Engineer: The target is a core-binding (CB) domain-containing protein from Mycobacterium.

Target sequence: MSRISTIHITGPPTAFGAYSRAWVEQRPISGSTRAPYRRLLTEHILPTFAALSVSDISAEAVAIWHADTAPSTPVTRIHAYALLRSIMQDALDRNLIEFNPCARLRM

Starting nanobody, numbered sequentially along its chain: QVQLQESGGGLVQPGGSLRLSCAASGDVSSIRLVGWYRQSPGKQRELVATIFRSGGKLHVYSVKGRFTISRENAKNAWYLQMNSLKPEDTGVYYCHAYTSSGEHSWGQGTQVTVSS

A model of the two together, with the target as the first chain:
Amino acid sequence: MSRISTIHITGPPTAFGAYSRAWVEQRPISGSTRAPYRRLLTEHILPTFAALSVSDISAEAVAIWHADTAPSTPVTRIHAYALLRSIMQDALDRNLIEFNPCARLRM
Amino acid sequence: QVQLQESGGGLVQPGGSLRLSCAASGDVSSIRLVGWYRQSPGKQRELVATIFRSGGKLHVYSVKGRFTISRENAKNAWYLQMNSLKPEDTGVYYCHAYTSSGEHSWGQGTQVTVSS
């Protein structure tokens, strides 16, 4: 796949909290899927990442967060990670970041 | 519930150091993570550093290498060691805790002023 030259988008940092909440609310998904996403985001992702700019979320931060998240409920941890990865992929697709910080973590 | 009290702010010259303290009381065993935030006049409160129950630490890029978050379990206290301070570090610094029951607690804030 040939790489298209991408115009670097410069502007004020995008806060992850606002970005991720908008992403969950705007996805073309069913209400039965959206409700668990809201819970995962609020309870497991936002306490760590809400105040960071999306561009400040490093692979190291994701690894530290993942190791500490939902230690007694592995299924919840897997779902929280998948949700974070999906949100960060959207940020990558919109050129807000240069790589997905969740892409290299093996589950 | 958890109550937080910050201390250690003050006036310092550029290049100087300060250590902020955050003392917790109440249901301290419920704390999953503690963070330091700062707020400059006219700006939103921003994260500076977080320490998880596991001991993992996260520092934002603007303070990496200069600030270190730490914990002293015996005193239910967390610290932010701030070295090589710059005028842009000026602001009110807040301690924040997030608990296993989903509750957020904030301290009252402590002023840090970096000025020549």
């Amino acid at each position: 796949m040939s790489r298209i030259s991408t115009i670097h988008i410069t502007g004020p940092p995008t806060a992850f909290g606002a970005y991720s909440r908008a992403w969950v609310e705007q996805r073309p998904i069913s209400g039965s899927t959206r409700a668990p996403y809201r819970r995962l985001l609020t309870e497991h992702i936002l306490p760590t990442f809400a105040a960071l700019s999306v561009s400040d979320i490093s692979a190291e931060a994701v690894a530290i967060w993942h190791a500490d998240t939902a230690p007694s409920t592995p299924v919840t941890r897997i779902h929280a990670y998948a949700l974070l990865r999906s949100i960060m992929q959207d940020a990558l697709d919109r050129n807000l970041i240069e790589f997905n910080p969740c892409a290299r973590l093996r589950m | 519930q958890v109550q937080l009290q910050e201390s250690g702010g003050g006036l310092v010259q550029p290049g100087g150091s300060l250590r902020l303290s955050c003392a917790a009381s109440g249901d301290v065993s419920s704390i999953r993570l503690v963070g330091w935030y700062r707020q400059s006049p006219g700006k939103q409160r921003e994260l500076v550093a977080t320490i998880f129950r596991s001991g993992g630490k996260l520092h934002v890029y603007s303070v990496k290498g200069r600030f270190t978050i730490s914990r002293e379990n015996a005193k239910n206290a967390w610290y932010l060691q701030m070295n090589s301070l710059k005028p842009e570090d000026t602001g009110v610094y807040y301690c924040h805790a997030y608990t296993s029951s989903g509750e957020h607690s904030w301290g009252q804030g402590t002023q840090v002023t970096v000025s020549s």

All structures and binding changes here are computational predictions, not observations.

Step one is Leu33Phe, in the binder's CDR1. What happens?

Analyst: Predicted binding is improved, and this variant becomes the parent, the design that further mutations build on. Leu33 rests against target Pro47, and Phe33 keeps that contact, probably offering the proline ring a broader face. Elsewhere, binder Val60 and the backbone of Tyr61 pick up target Asp56, while binder Ser54 loses its backbone hydrogen bond to target Asp68.

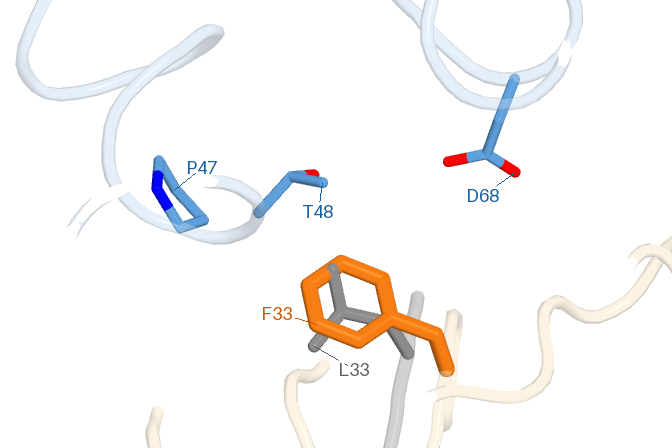
Leu33Phe, with the old side chain in gray, the new one in orange, and target Pro47, Thr48 and Asp68 in blue. These views use one predicted model apiece and draw its polar contacts as dashes; only those that persist from model to model count as bonds in the text.

Engineer: What about Leu58Trp, in CDR2?

Analyst: Computed binding goes up, so Trp58 is carried forward. Leucine touches target Leu52 and Ala61, whereas tryptophan lies against Thr48, Ala61 and Ile64. The larger ring plausibly covers this mostly nonpolar patch better. Binder Phe52 gives up target Thr48, and binder His104 gains a contact with target Pro47.

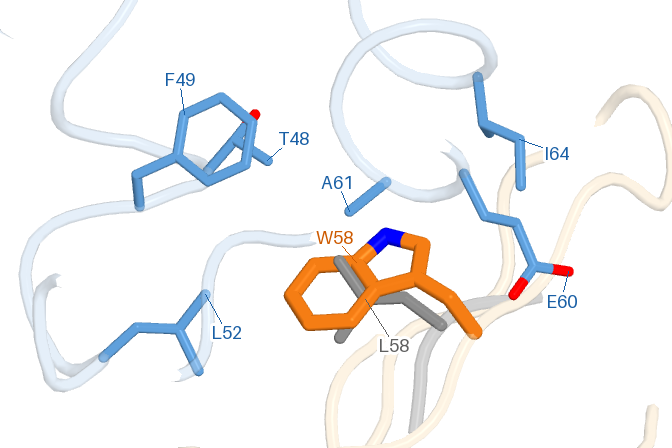
Leu58Trp among target Thr48, Phe49, Leu52, Glu60, Ala61 and Ile64.

Engineer: And Phe33Gly, back in CDR1?

Analyst: The predicted effect is strongly negative, and the parent keeps Phe33. Its ring sits against target Pro47 and Thr48; with glycine, the binder cannot be placed reliably. Removing the side chain likely strips away that packing and may loosen the loop.

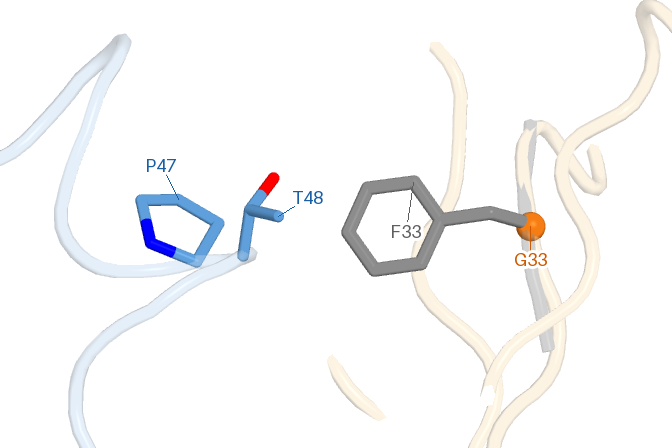
Phe33Gly laid onto the parent's pose, with target Pro47 and Thr48.

Engineer: How does Tyr98Trp fare in CDR3?

Analyst: Predicted binding is greatly reduced, so Tyr98 stays. Tyrosine leans on target Pro47, while the tryptophan variant has no dependable bound arrangement. Being aromatic is apparently not enough here, and the ring's shape or its hydroxyl may matter.

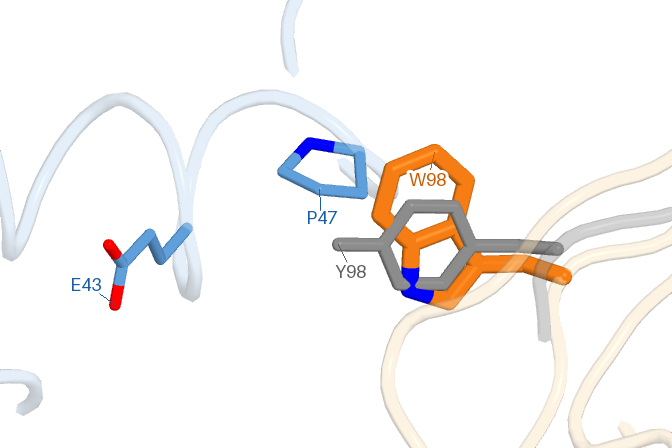
Tyr98Trp beside target Glu43 and Pro47.

Engineer: What does Gly56Val do in CDR2?

Analyst: Computed binding goes down sharply, and the mutation is dropped. Gly56 only grazes target Ile64, and with valine no convincing complex emerges. A side chain that branches close to the backbone may suit this loop poorly, though the contacts don't establish that.

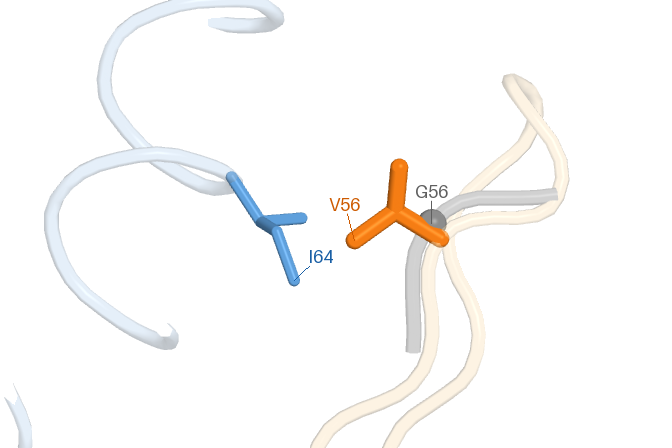
Gly56Val overlaid on the parent's pose, near target Ile64.

Engineer: And Gly56Asp at the same position?

Analyst: The predicted effect is again strongly negative, leaving glycine in place. Its light touch on target Ile64 gives way to an uncertain placement of the whole binder. A short, charged side chain may be hard to accommodate beside that nonpolar residue, or it may disturb the loop.

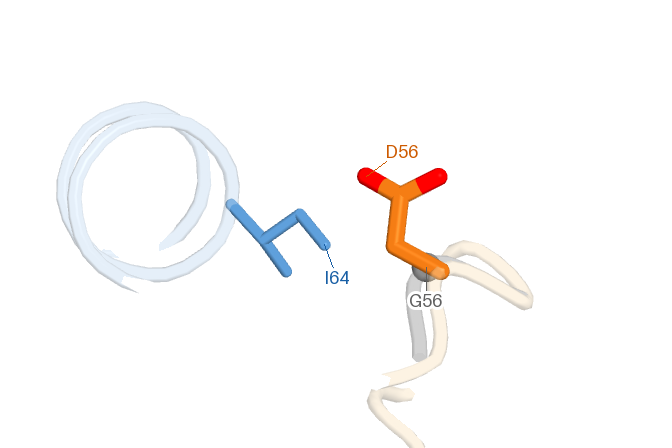
Gly56Asp overlaid on the parent's pose, near target Ile64.

Engineer: The next step is Arg32Tyr, in CDR1. What is the result?

Analyst: Predicted binding is much reduced, so the parent retains Arg32. Arginine forms a salt bridge with target Asp68. Tyrosine instead presses against Asp68 and hydrogen-bonds to the backbone there and at Thr69. Binder Phe52, Ser54 and Tyr98 also gain contacts, with target Trp65, Asp68 and Glu43 respectively. These changes don't readily explain so large a loss, and they show that added contacts need not make a better design.

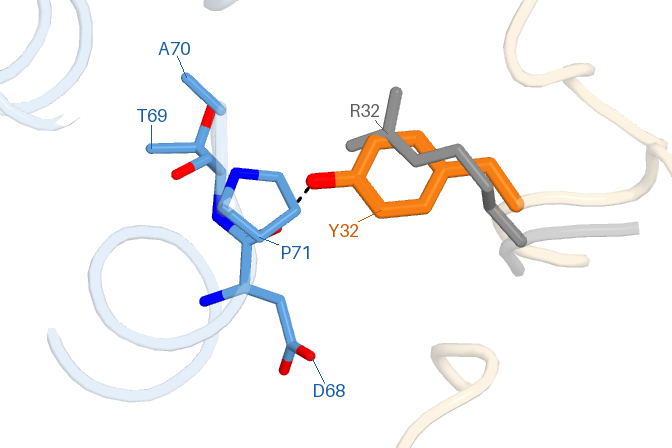
Arg32Tyr with target Asp68, Thr69, Ala70 and Pro71.

Engineer: What comes of Tyr98Ser, in CDR3?

Analyst: Computed binding goes far down, and Tyr98 is kept. The variant lacks a trustworthy bound structure. Serine has a hydroxyl too, but is presumably too short to replace the ring against target Pro47. Both a larger and a smaller residue do badly, suggesting a specific fit.

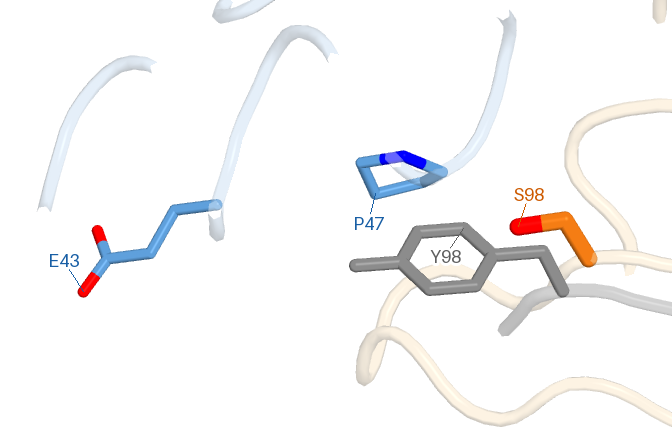
Tyr98Ser beside target Glu43 and Pro47.

Engineer: How about Gly102Phe, also in CDR3?

Analyst: The predicted effect is positive, and Phe102 joins Phe33 and Trp58 in the parent. Glycine has no lasting contact with the target, whereas phenylalanine lies against target Glu43 and His44, plausibly covering the glutamate's carbon chain and the histidine ring. Binder Tyr98 gains a hydrogen bond to the Glu43 backbone, binder Ser54 gains one to target Asp68, and binder Phe52 meets target Trp65. The improvement comes despite binder Arg32 losing its salt bridge to Asp68.

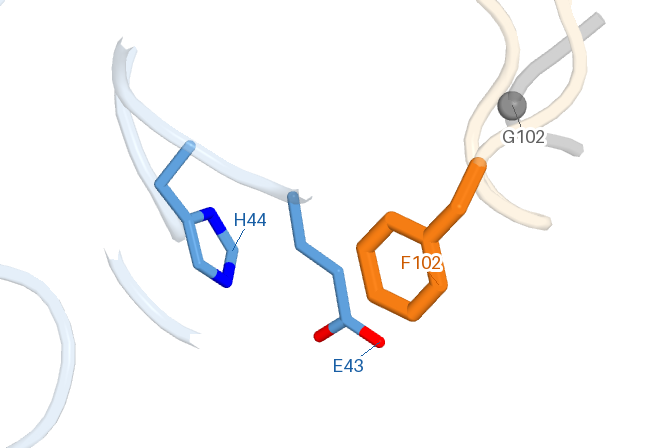
Gly102Phe with target Glu43 and His44.

Engineer: What happens with Arg32Met, in CDR1?

Analyst: Predicted binding is severely reduced, so arginine remains. In this parent Arg32 only brushes target Glu43, His44, Asp68, Thr69 and Ala70, yet methionine leaves the binder without a reliable position. A large, mostly nonpolar side chain may be unwelcome by this rather polar surface, which would also fit the tyrosine result.

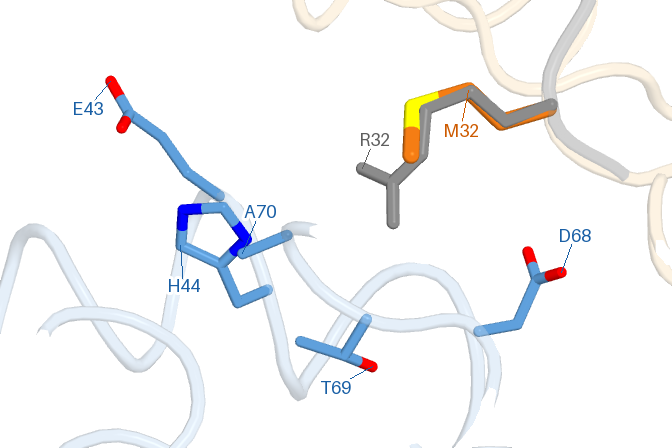
Arg32Met laid onto the parent's pose, with target Glu43, His44, Asp68, Thr69 and Ala70.

Engineer: And Lys57Arg, in CDR2?

Analyst: Predicted binding is essentially unchanged, and the parent keeps Lys57. Either residue just skims target Glu60 and Ile64. The swap preserves a long, positive side chain at the edge of the interface, which probably explains why it matters little.

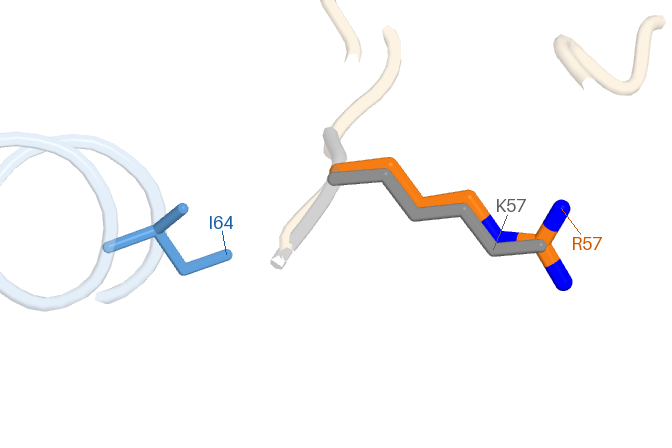
Lys57Arg near target Ile64.

Engineer: What does Arg32Ser do in CDR1?

Analyst: Computed binding stays about level, so the mutation is not adopted. Arginine's glancing contacts disappear, and serine makes no stable ones of its own. This parent therefore seems not to need a positive charge at binder position 32. The losses with tyrosine and methionine more likely reflect what those side chains introduce.

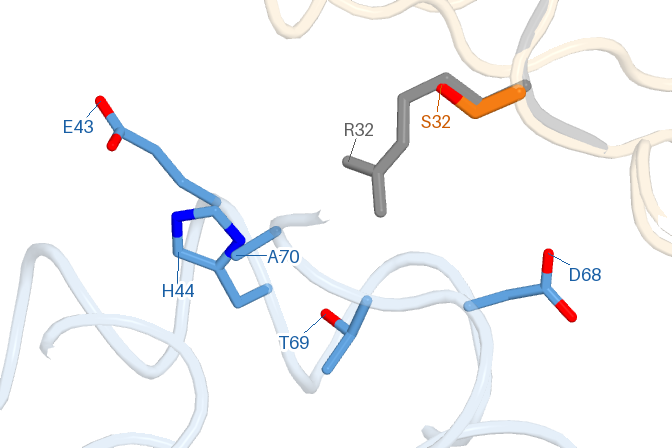
Arg32Ser with target Glu43, His44, Asp68, Thr69 and Ala70.

Engineer: Back in CDR3, how does Tyr98Lys turn out?

Analyst: The predicted effect is negative and large, so tyrosine is retained. Tyr98 now nestles against target Glu43 and Pro47 and hydrogen-bonds to the Glu43 backbone. With lysine, the complex is too uncertain to interpret. Although its charge complements glutamate, a flexible chain probably cannot reproduce a flat ring with a precisely held hydroxyl.

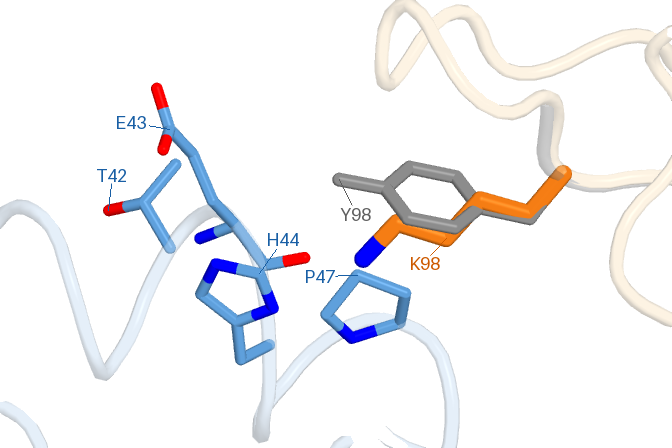
Tyr98Lys laid onto the parent's pose, with target Thr42, Glu43, His44 and Pro47.

Engineer: And Phe102Lys, in the same loop?

Analyst: Computed binding goes down, and Phe102 stays. Lysine still lies along target Glu43 and adds a salt bridge to it, but loses phenylalanine's contact with target His44. Among other shifts, binder Arg32 regains its salt bridge to target Asp68, binder Ser54 loses its hydrogen bond there, and binder Tyr98 stops packing against Glu43. The new charge pairs apparently do not repay what is lost.

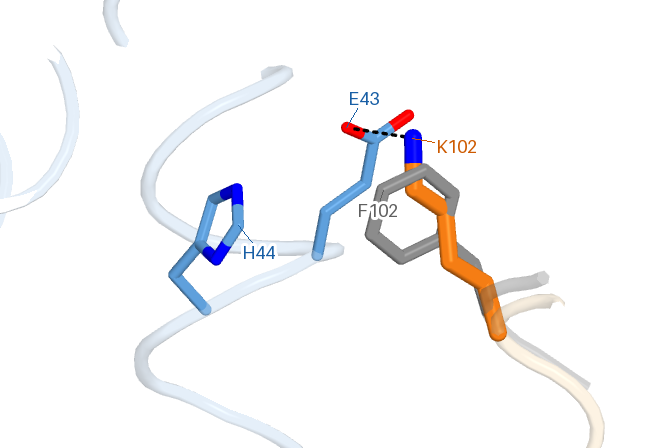
Phe102Lys with target Glu43 and His44.

Engineer: What about Phe102Arg?

Analyst: Predicted binding is reduced here too, leaving the parent as it is. Arginine touches target Glu43 and pairs with its charge, but the contact with target His44 goes, as does binder Tyr98's packing against Glu43. Both positive residues share these losses, which suggests that a ring spanning Glu43 and His44 is worth more than the salt bridge.

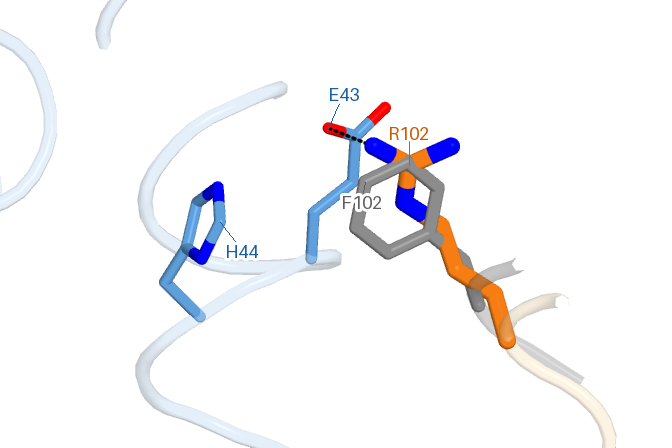
Phe102Arg with target Glu43 and His44.

Engineer: In CDR2, what is the effect of Gly56Lys?

Analyst: The predicted effect is roughly neutral, and the parent keeps glycine. Lysine settles against target Ileu64's side of the interface, making firmer contact with that isoleucine than glycine does. Size alone thus cannot explain the valine and aspartate results. An unbranched chain with a distant charge may be easier to fit, although the parent has also gained Phe102 since those steps.

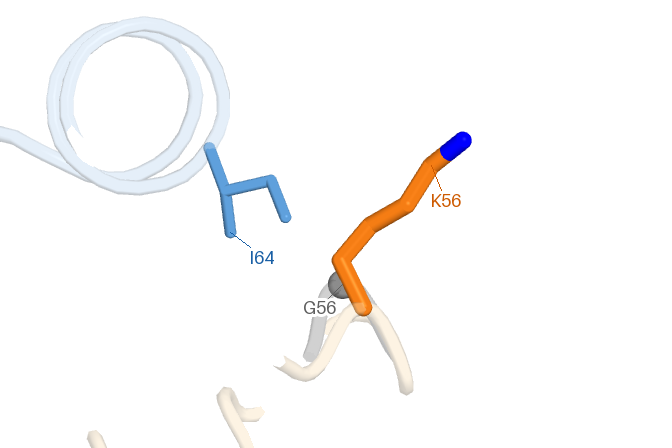
Gly56Lys near target Ile64.

Engineer: How does His104Val fare in CDR3?

Analyst: Computed binding goes down steeply, so His104 is kept. Histidine rests on target Pro47, while valine makes no persistent target contact, and binder Tyr98 loses its packing against target Glu43. The histidine ring may both cover the proline and help position Tyr98.

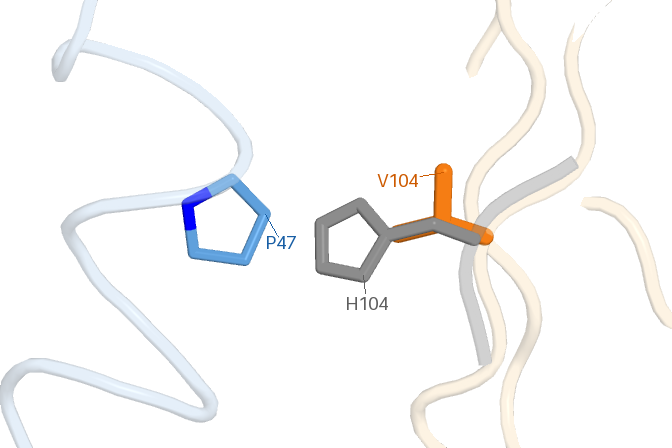
His104Val beside target Pro47.

Engineer: Which design is best overall?

Analyst: It is Leu33Phe+Leu58Trp+Gly102Phe, whose predicted binding is greatly improved over the start and whose interface is modelled with confidence.

Its sequence: QVQLQESGGGLVQPGGSLRLSCAASGDVSSIRFVGWYRQSPGKQRELVATIFRSGGKWHVYSVKGRFTISRENAKNAWYLQMNSLKPEDTGVYYCHAYTSSFEHSWGQGTQVTVSS

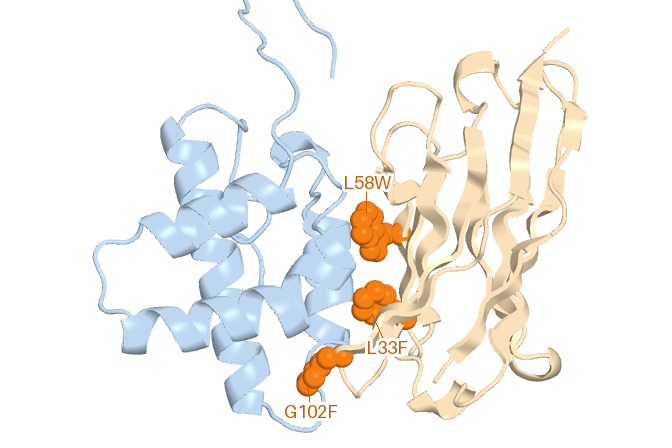
The whole final complex, with the target in pale blue, the binder in pale orange and the side chains that differ from the start as orange spheres.

Engineer: What does this target want from a binder?

Analyst: The predictions favor well-fitted rings against the target's helical surface. Binder Phe33, Tyr98 and His104 gather around target Pro47, with Tyr98 also hydrogen-bonding to the Glu43 backbone. Binder Phe102 covers target Glu43 and His44, and binder Trp58 covers the nonpolar patch of target Leu52, Ala61 and Ile64.

Other modelled contacts are untested by mutation. Binder Phe52 meets target Ile64, Trp65 and Asp68, and binder Ser54 hydrogen-bonds to that aspartate. In the binder's framework, Tyr37 touches target Ala51, Leu47 touches target Leu52, Tyr61 rests on target Asp56 and Ser58, and Lys64 forms a salt bridge with target Glu60.

The predictions argue against removing the rings at binder positions 33 and 104, replacing Tyr98 even with tryptophan, or trading Phe102 for a positive charge. Lightly contacting binder positions need care too: 32 accepts arginine or serine but does badly with tyrosine or methionine, and 56 accepts glycine or lysine but does badly with valine or aspartate.